# Substitutions in a minibinder against a transcriptional regulator

The starting design was a 71-residue minibinder that laid two helices and their connecting loop against a transcriptional regulator.

Target sequence: MSVSTVPVMHLARPHRPVVVAGMLSELRGPTAGLVELPLRLWWNPHRAFDLSQPTMLLWMYENVLREAIRIDEIQAYIDGPTLIRVWPDLNLPRGVRAAWEARHRPLREASARR

Starting binder: MEKKKLTKKQEEIIKENLIGFAEKKLRDIRENPEDNDPEESFEKFRKSAEEYRKNFPKIIEYYYKEFLKLR

In silico complex, binder last:
């Protein structure tokens, strides 16, 4: 990548790579029921999320997207259409949100419709 | 929002996740403030937790105050 303005790159660089799916259509995680996250993705004594509860779905998605280091962790828990629907309501680190929006136009559009 | 009717098992799961999630967000703001805007984090926590305000009013009120300390 050629750089024509250098100072901006010092202000927003994430410290670790963000794992981003290649295509949202490939994401077919659970959309209902009780889902348990592994300890690596959620450091809590109670790791189950009831996806019928809107807030629990948001919180599960935030943790998976923030903590995943492999694409199979995202594929296991995230559903593409659901992700688009809830995207504006997710509280994500700036670097995570930027990386996913750079790759996926439906997510940029979801944020703009907000 | 009116008090949401939950089973006892649902209440236990939701309560523990609410506490854990709030504590994690507070820690994220303290440790990585460049990536975790305090104002946005408070607003989104408030919006997402509102559906449980009637079920866990003291817990949610406690965390609203904790988030406000970090603004």
């Amino acid at each position: 990548m050629s750089v024509s303005t250098v100072p901006v790159m010092h202000l927003a660089r994430p410290h670790r790579p963000v794992v981003v799916a290649g295509m949202l259509s490939e994401l077919r995680g659970p959309t209902a029921g009780l889902v348990e996250l592994p300890l690596r993705l959620w450091w809590n004594p109670h790791r189950a999320f009831d996806l019928s509860q809107p807030t629990m779905l948001l919180w599960m998605y935030e943790n998976v997207l923030r903590e995943a280091i492999r694409i199979d962790e995202i594929q296991a828990y995230i559903d593409g259409p659901t992700l688009i629907r809830v995207w504006p309501d997710l509280n994500l680190p700036r670097g995570v949100r930027a990386a996913w929006e750079a790759r996926h136009r439906p997510l940029r559009e979801a944020s703009a419709r907000r | 929002m009116e008090k949401k009717k939950l089973t006892k098992k649902q209440e236990e799961i939701i309560k523990e996740n609410l506490i854990g999630f709030a504590e994690k967000k507070l820690r994220d703001i303290r440790e990585n403030p460049e990536d975790n805007d305090p104002e946005e984090s408070f607003e989104k926590f408030r919006k997402s937790a509102e559906e449980y305000r009637k079920n866990f009013p003291k817990i949610i009120e406690y965390y609203y105050k904790e988030f406000l300390k970090l603004r």

The binder's first helix covered target Trp42, Met56 and Trp59 and formed salt bridges with target Glu62, Arg66 and Glu67. Its loop met target Pro93 and Arg94, and its second helix reached target Thr55 and the stretch from Pro88 to Asn91. Every structure, gain, loss and unchanged result described here was computed rather than measured.

## Lysine 44 to leucine

Predicted affinity fell when binder lysine 44, in the second helix, became leucine. The lysine had hydrogen-bonded to the backbone of target Pro88 and Leu90. Leucine, whose side chain cannot donate such bonds, lay against target Asn91, Leu92 and Pro93, and the binder shifted.

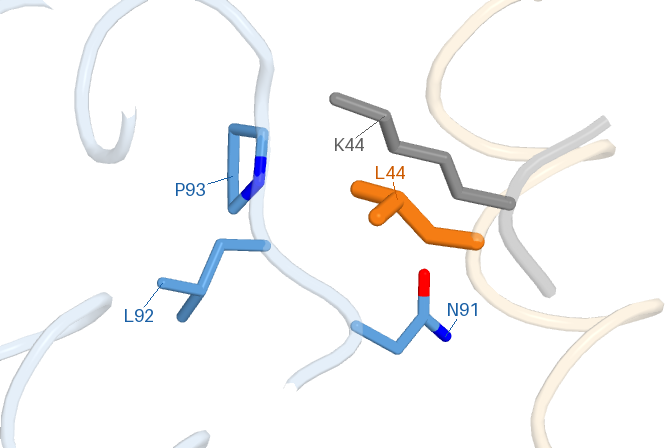
Lysine 44 to leucine near target Asn91, Leu92 and Pro93, with the old binder overlaid on the new pose (old side chain gray, new orange, target blue). These views use one predicted model apiece and draw its polar contacts as dashes; a bond that most other predictions lack is treated as absent in the text.

## Lysine 44 to tyrosine

Tyrosine at the same position also scored below the starting design. It formed a hydrogen bond to target Glu62, which apparently did not make up for the lysine's lost bonds to the target backbone.

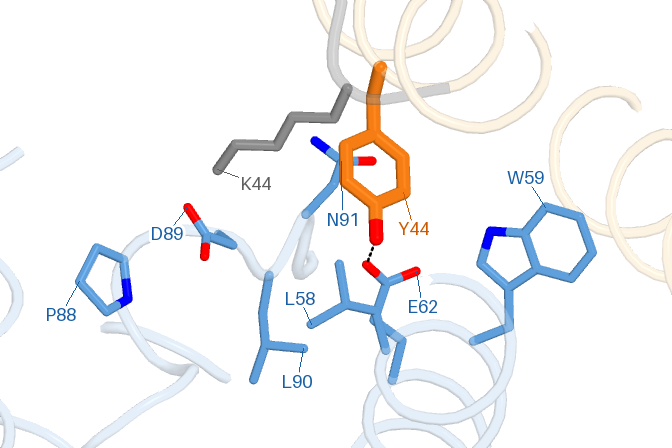
Lysine 44 to tyrosine, with target Trp59, Glu62 and Pro88 through Asn91.

## Glutamate 16 to tyrosine

Changing glutamate 16, in the binder's first helix, to tyrosine left predicted affinity about the same. Both residues rested against target His46, and the aromatic ring found no additional partner.

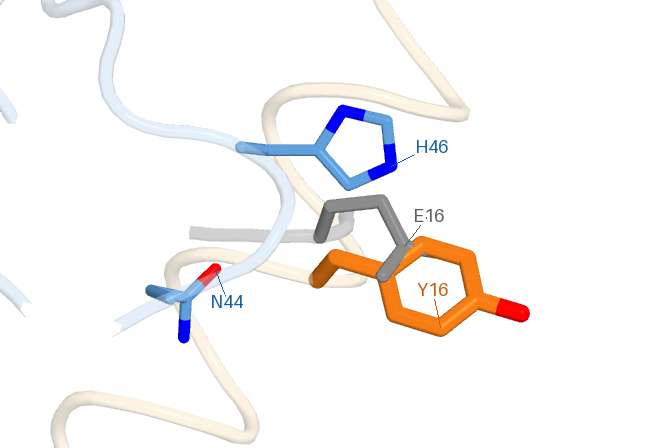
Glutamate 16 to tyrosine beside target Asn44 and His46.

## Glutamate 16 to alanine

With alanine there instead, the variant scored roughly level with the start. Alanine still touched target His46, and its backbone hydrogen-bonded to target Asn44. The glutamate's charge and length therefore seemed to contribute little.

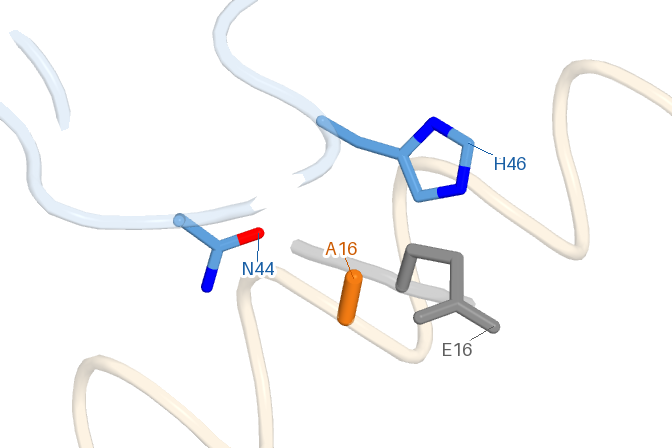
Glutamate 16 to alanine, with target Asn44 and His46.

## Serine 41 to threonine

Predicted affinity rose on changing serine 41, in the binder's second helix, to threonine. Serine had hydrogen-bonded to target Asn91. Threonine packed against that residue instead, while binder Lys25 gained a hydrogen bond to it. The added methyl group may have improved the fit around this target loop. The variant became the best design so far.

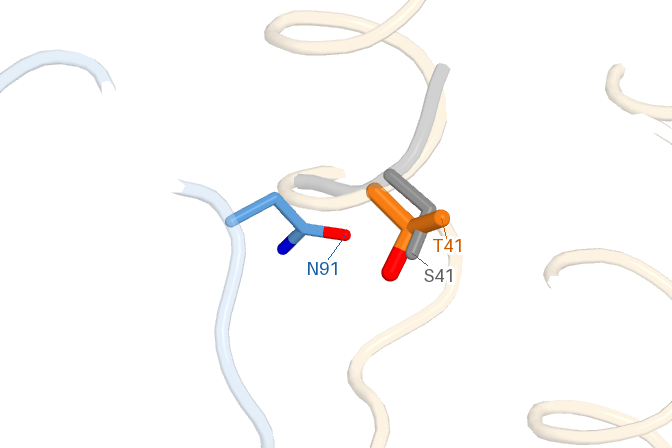
Serine 41 to threonine next to target Asn91.

## Glutamate 40 to glutamine

With Thr41 in place, changing the neighboring glutamate 40 to glutamine made the design far less likely to bind, by the model. The glutamate had only grazed target Asn91, and the variant could not be placed reliably on the target. The contacts did not explain so large a loss.

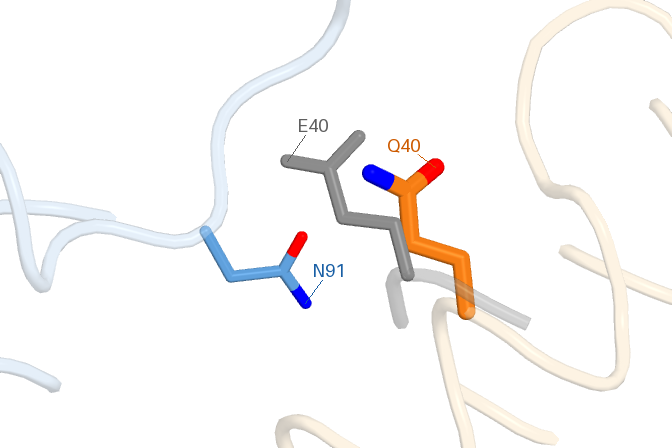
Glutamate 40 to glutamine, with target Asn91.

## Glutamate 16 to leucine

Leucine in place of binder glutamate 16 scored about the same as the best design so far. It kept the contact with target His46 but lacked the backbone hydrogen bond to target Asn44 that glutamate made in this background. A hydrophobic side chain offered no evident advantage.

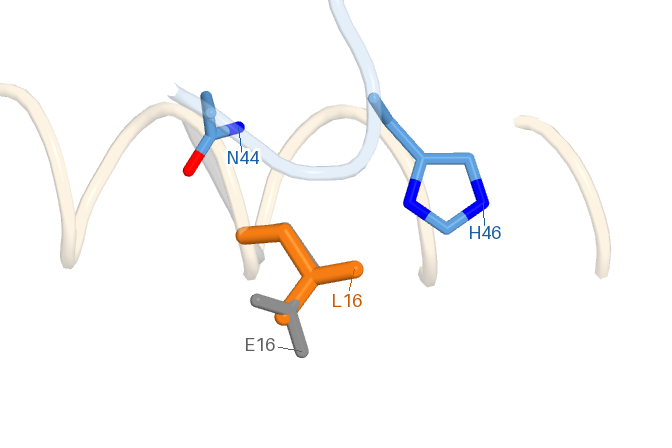
Glutamate 16 to leucine near target Asn44 and His46.

## Glutamate 16 to serine

Predicted affinity was far higher after the substitution of glutamate 16 to serine. Glutamate had bonded to target Asn44 only through its backbone, whereas serine used its side chain and still touched target His46. A short hydroxyl group probably suited the distance to the asparagine amide, offering a bond that the tyrosine, alanine and leucine side chains had not made. Ser16 was carried forward with Thr41.

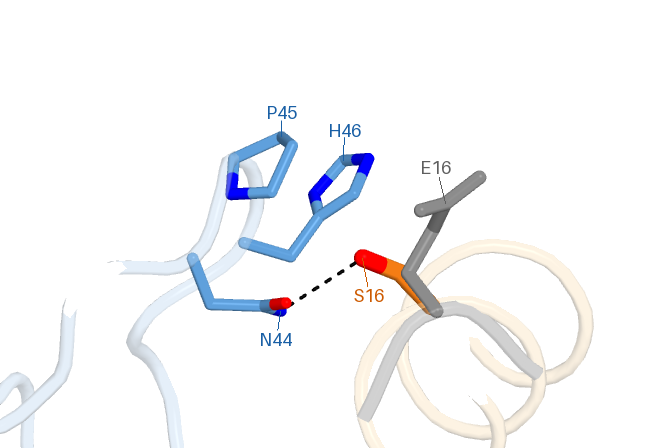
Glutamate 16 to serine, with target Asn44, Pro45 and His46.

## Serine 48 to isoleucine

Changing serine 48, in the binder's second helix, to isoleucine sharply lowered predicted affinity. Serine had hydrogen-bonded to target Trp59 and, through its backbone, to target Thr55. Isoleucine merely pressed against both, and binder Lys44 lost its bond to target Leu90. The site appeared to need a small polar group despite the tryptophan's large nonpolar surface.

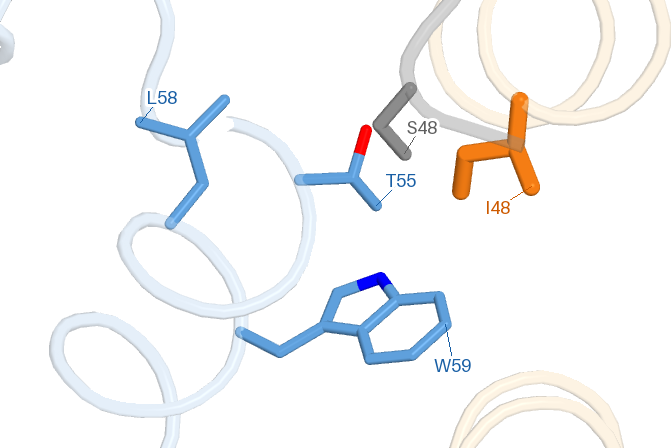
Serine 48 to isoleucine among target Thr55, Leu58 and Trp59.

## Proline 33 to serine

The variant with binder proline 33 changed to serine scored far below the best design so far and gave no dependable bound arrangement. This loop proline had made no lasting contact with the target. Its ring may have held the loop in shape, but the contacts offered no explanation.

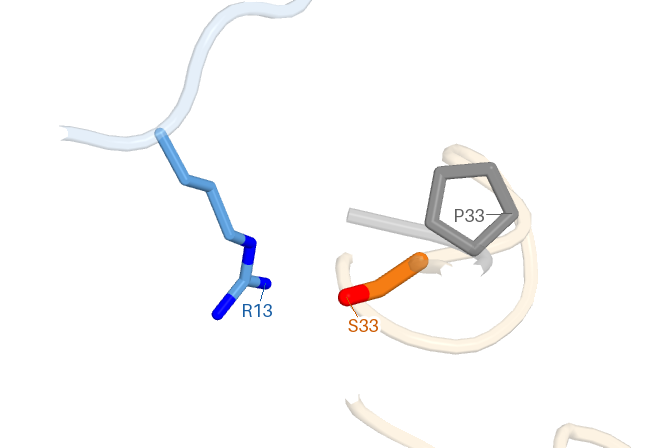
Proline 33 to serine, with target Arg13.

## Lysine 44 to arginine

Predicted affinity fell steeply when binder lysine 44 became arginine. Arginine retained the bond to the backbone of target Pro88, but lost the one to Leu90 and the packing against Asp89 and Leu90. It also lay near the like-charged target Arg114. Positive charge alone was evidently insufficient, perhaps because the broad guanidinium group fitted less well than lysine's compact amine.

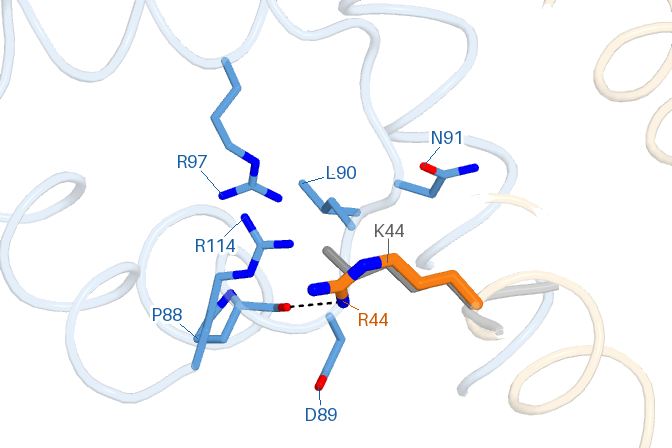
Lysine 44 to arginine, with target Pro88 through Asn91, Arg97 and Arg114.

## Aspartate 37 to glutamate

Lengthening aspartate 37, in the binder's loop, to glutamate had little effect on predicted affinity. A glancing contact with target Arg94 became fuller, and binder Glu40 gained a salt bridge to that arginine. Losses elsewhere, including the contact of binder Thr41 with target Asn91, may have offset these gains. Aspartate was retained.

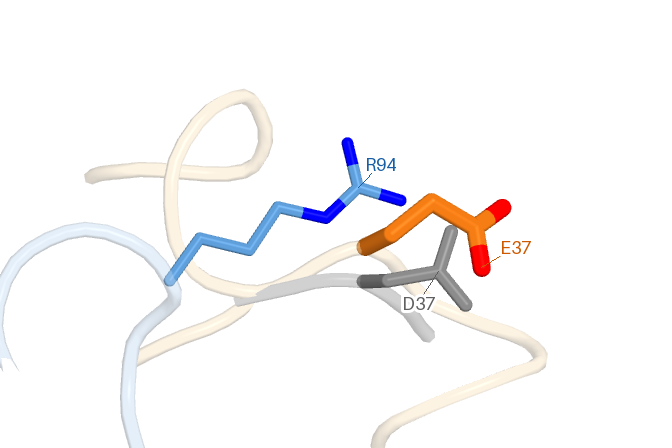
Aspartate 37 to glutamate beside target Arg94.

## Aspartate 35 to leucine

By the model, the design was about as likely to bind with loop aspartate 35 changed to leucine. Packing moved from target Pro93 to target Arg13, while the main-chain hydrogen bond with target Arg94 survived. That bond requires no particular side chain, which may explain the tolerance. The substitution was not kept.

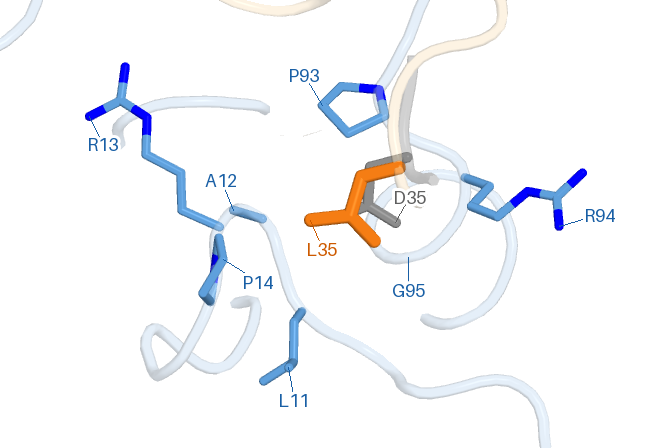
Aspartate 35 to leucine, with target Arg13, Pro93 and Arg94.

## Serine 16 to threonine

Predicted affinity was lower with binder serine 16 changed to threonine. Threonine touched target Pro45 and His46 but lost the side-chain hydrogen bond to target Asn44. Its extra methyl group may have turned the hydroxyl away from that partner, so serine stayed.

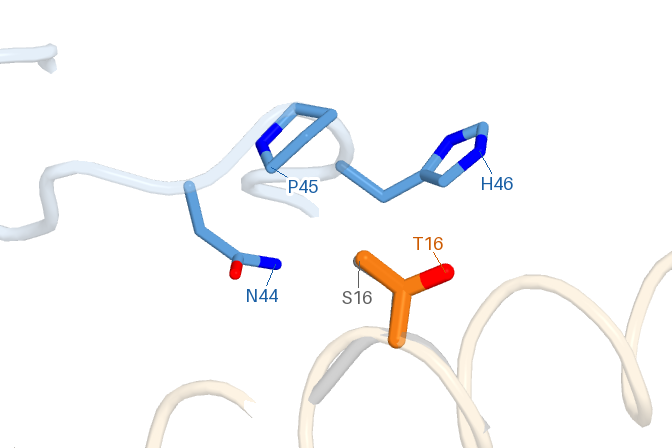
Serine 16 to threonine near target Asn44, Pro45 and His46.

## Phenylalanine 21 to methionine

The substitution of phenylalanine 21 to methionine, in the binder's first helix, scored above the best design so far. Methionine kept the ring's contacts with target Trp42, Trp59 and Asn63 and gave up the one with Glu62. A flexible nonpolar chain may have settled between the tryptophans more easily than a rigid ring. Met21 joined Ser16 and Thr41.

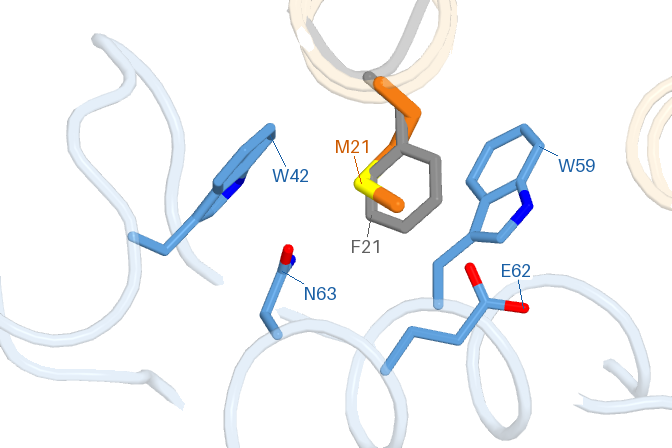
Phenylalanine 21 to methionine among target Trp42, Trp59, Glu62 and Asn63.

## Lysine 44 to methionine

Changing binder lysine 44 to methionine brought a large fall in predicted affinity. Like leucine, methionine lost the bonds to target Pro88 and Leu90 and lay against target Asn91, Leu92 and Pro93 as the binder shifted. It resembles lysine in shape but lacks the amine, suggesting that this group helped hold the binder in position.

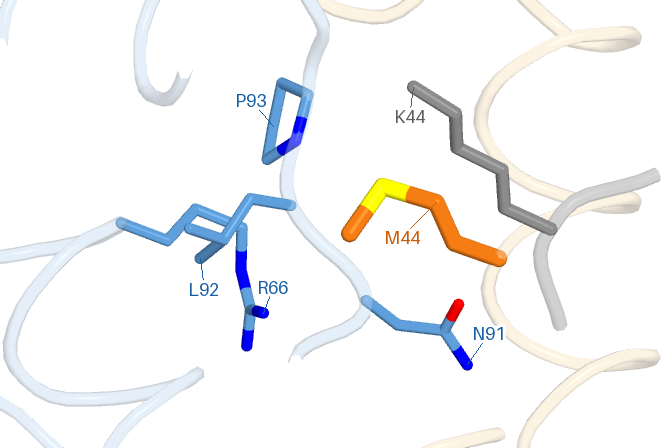
Lysine 44 to methionine, with target Arg66, Asn91, Leu92 and Pro93 and the old binder overlaid on the new pose.

## The final design

The best design overall combined glutamate 16 to serine, phenylalanine 21 to methionine and serine 41 to threonine. Its predicted affinity was far higher than that of the start, and its interface was modelled with confidence.

Final binder: MEKKKLTKKQEEIIKSNLIGMAEKKLRDIRENPEDNDPEETFEKFRKSAEEYRKNFPKIIEYYYKEFLKLR

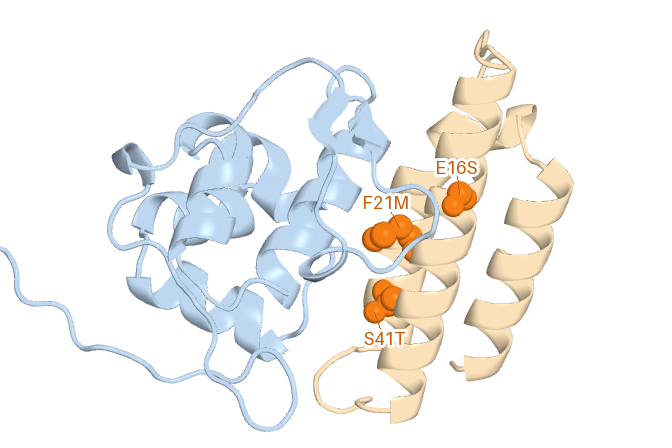
The whole final complex, with the target pale blue, the binder pale orange and the substituted side chains as orange spheres.

## What the target wants from a binder

Along the binder's first helix, the predictions favored serine at 16 to bond with target Asn44, and methionine at 21 against target Trp42 and Trp59. Binder Ile13, Ile14 and Leu18 supplied further packing, Asn17 supplied hydrogen bonds, and Lys24, Lys25 and Asp28 paired with target charges, although these positions were not varied.

On the second helix, the predictions favored lysine at 44 to reach the backbone of target Pro88 and Leu90, threonine at 41 against target Asn91, and a small hydrogen-bonding serine at 48 beside target Trp59.

Binder loop positions 35 and 37 each tolerated the substitution tried. The predictions argued against replacing Lys44, even with arginine, and against a branched side chain in place of Ser16 or Ser48. They also favored keeping binder Pro33 and Glu40, although neither had much direct contact with the target.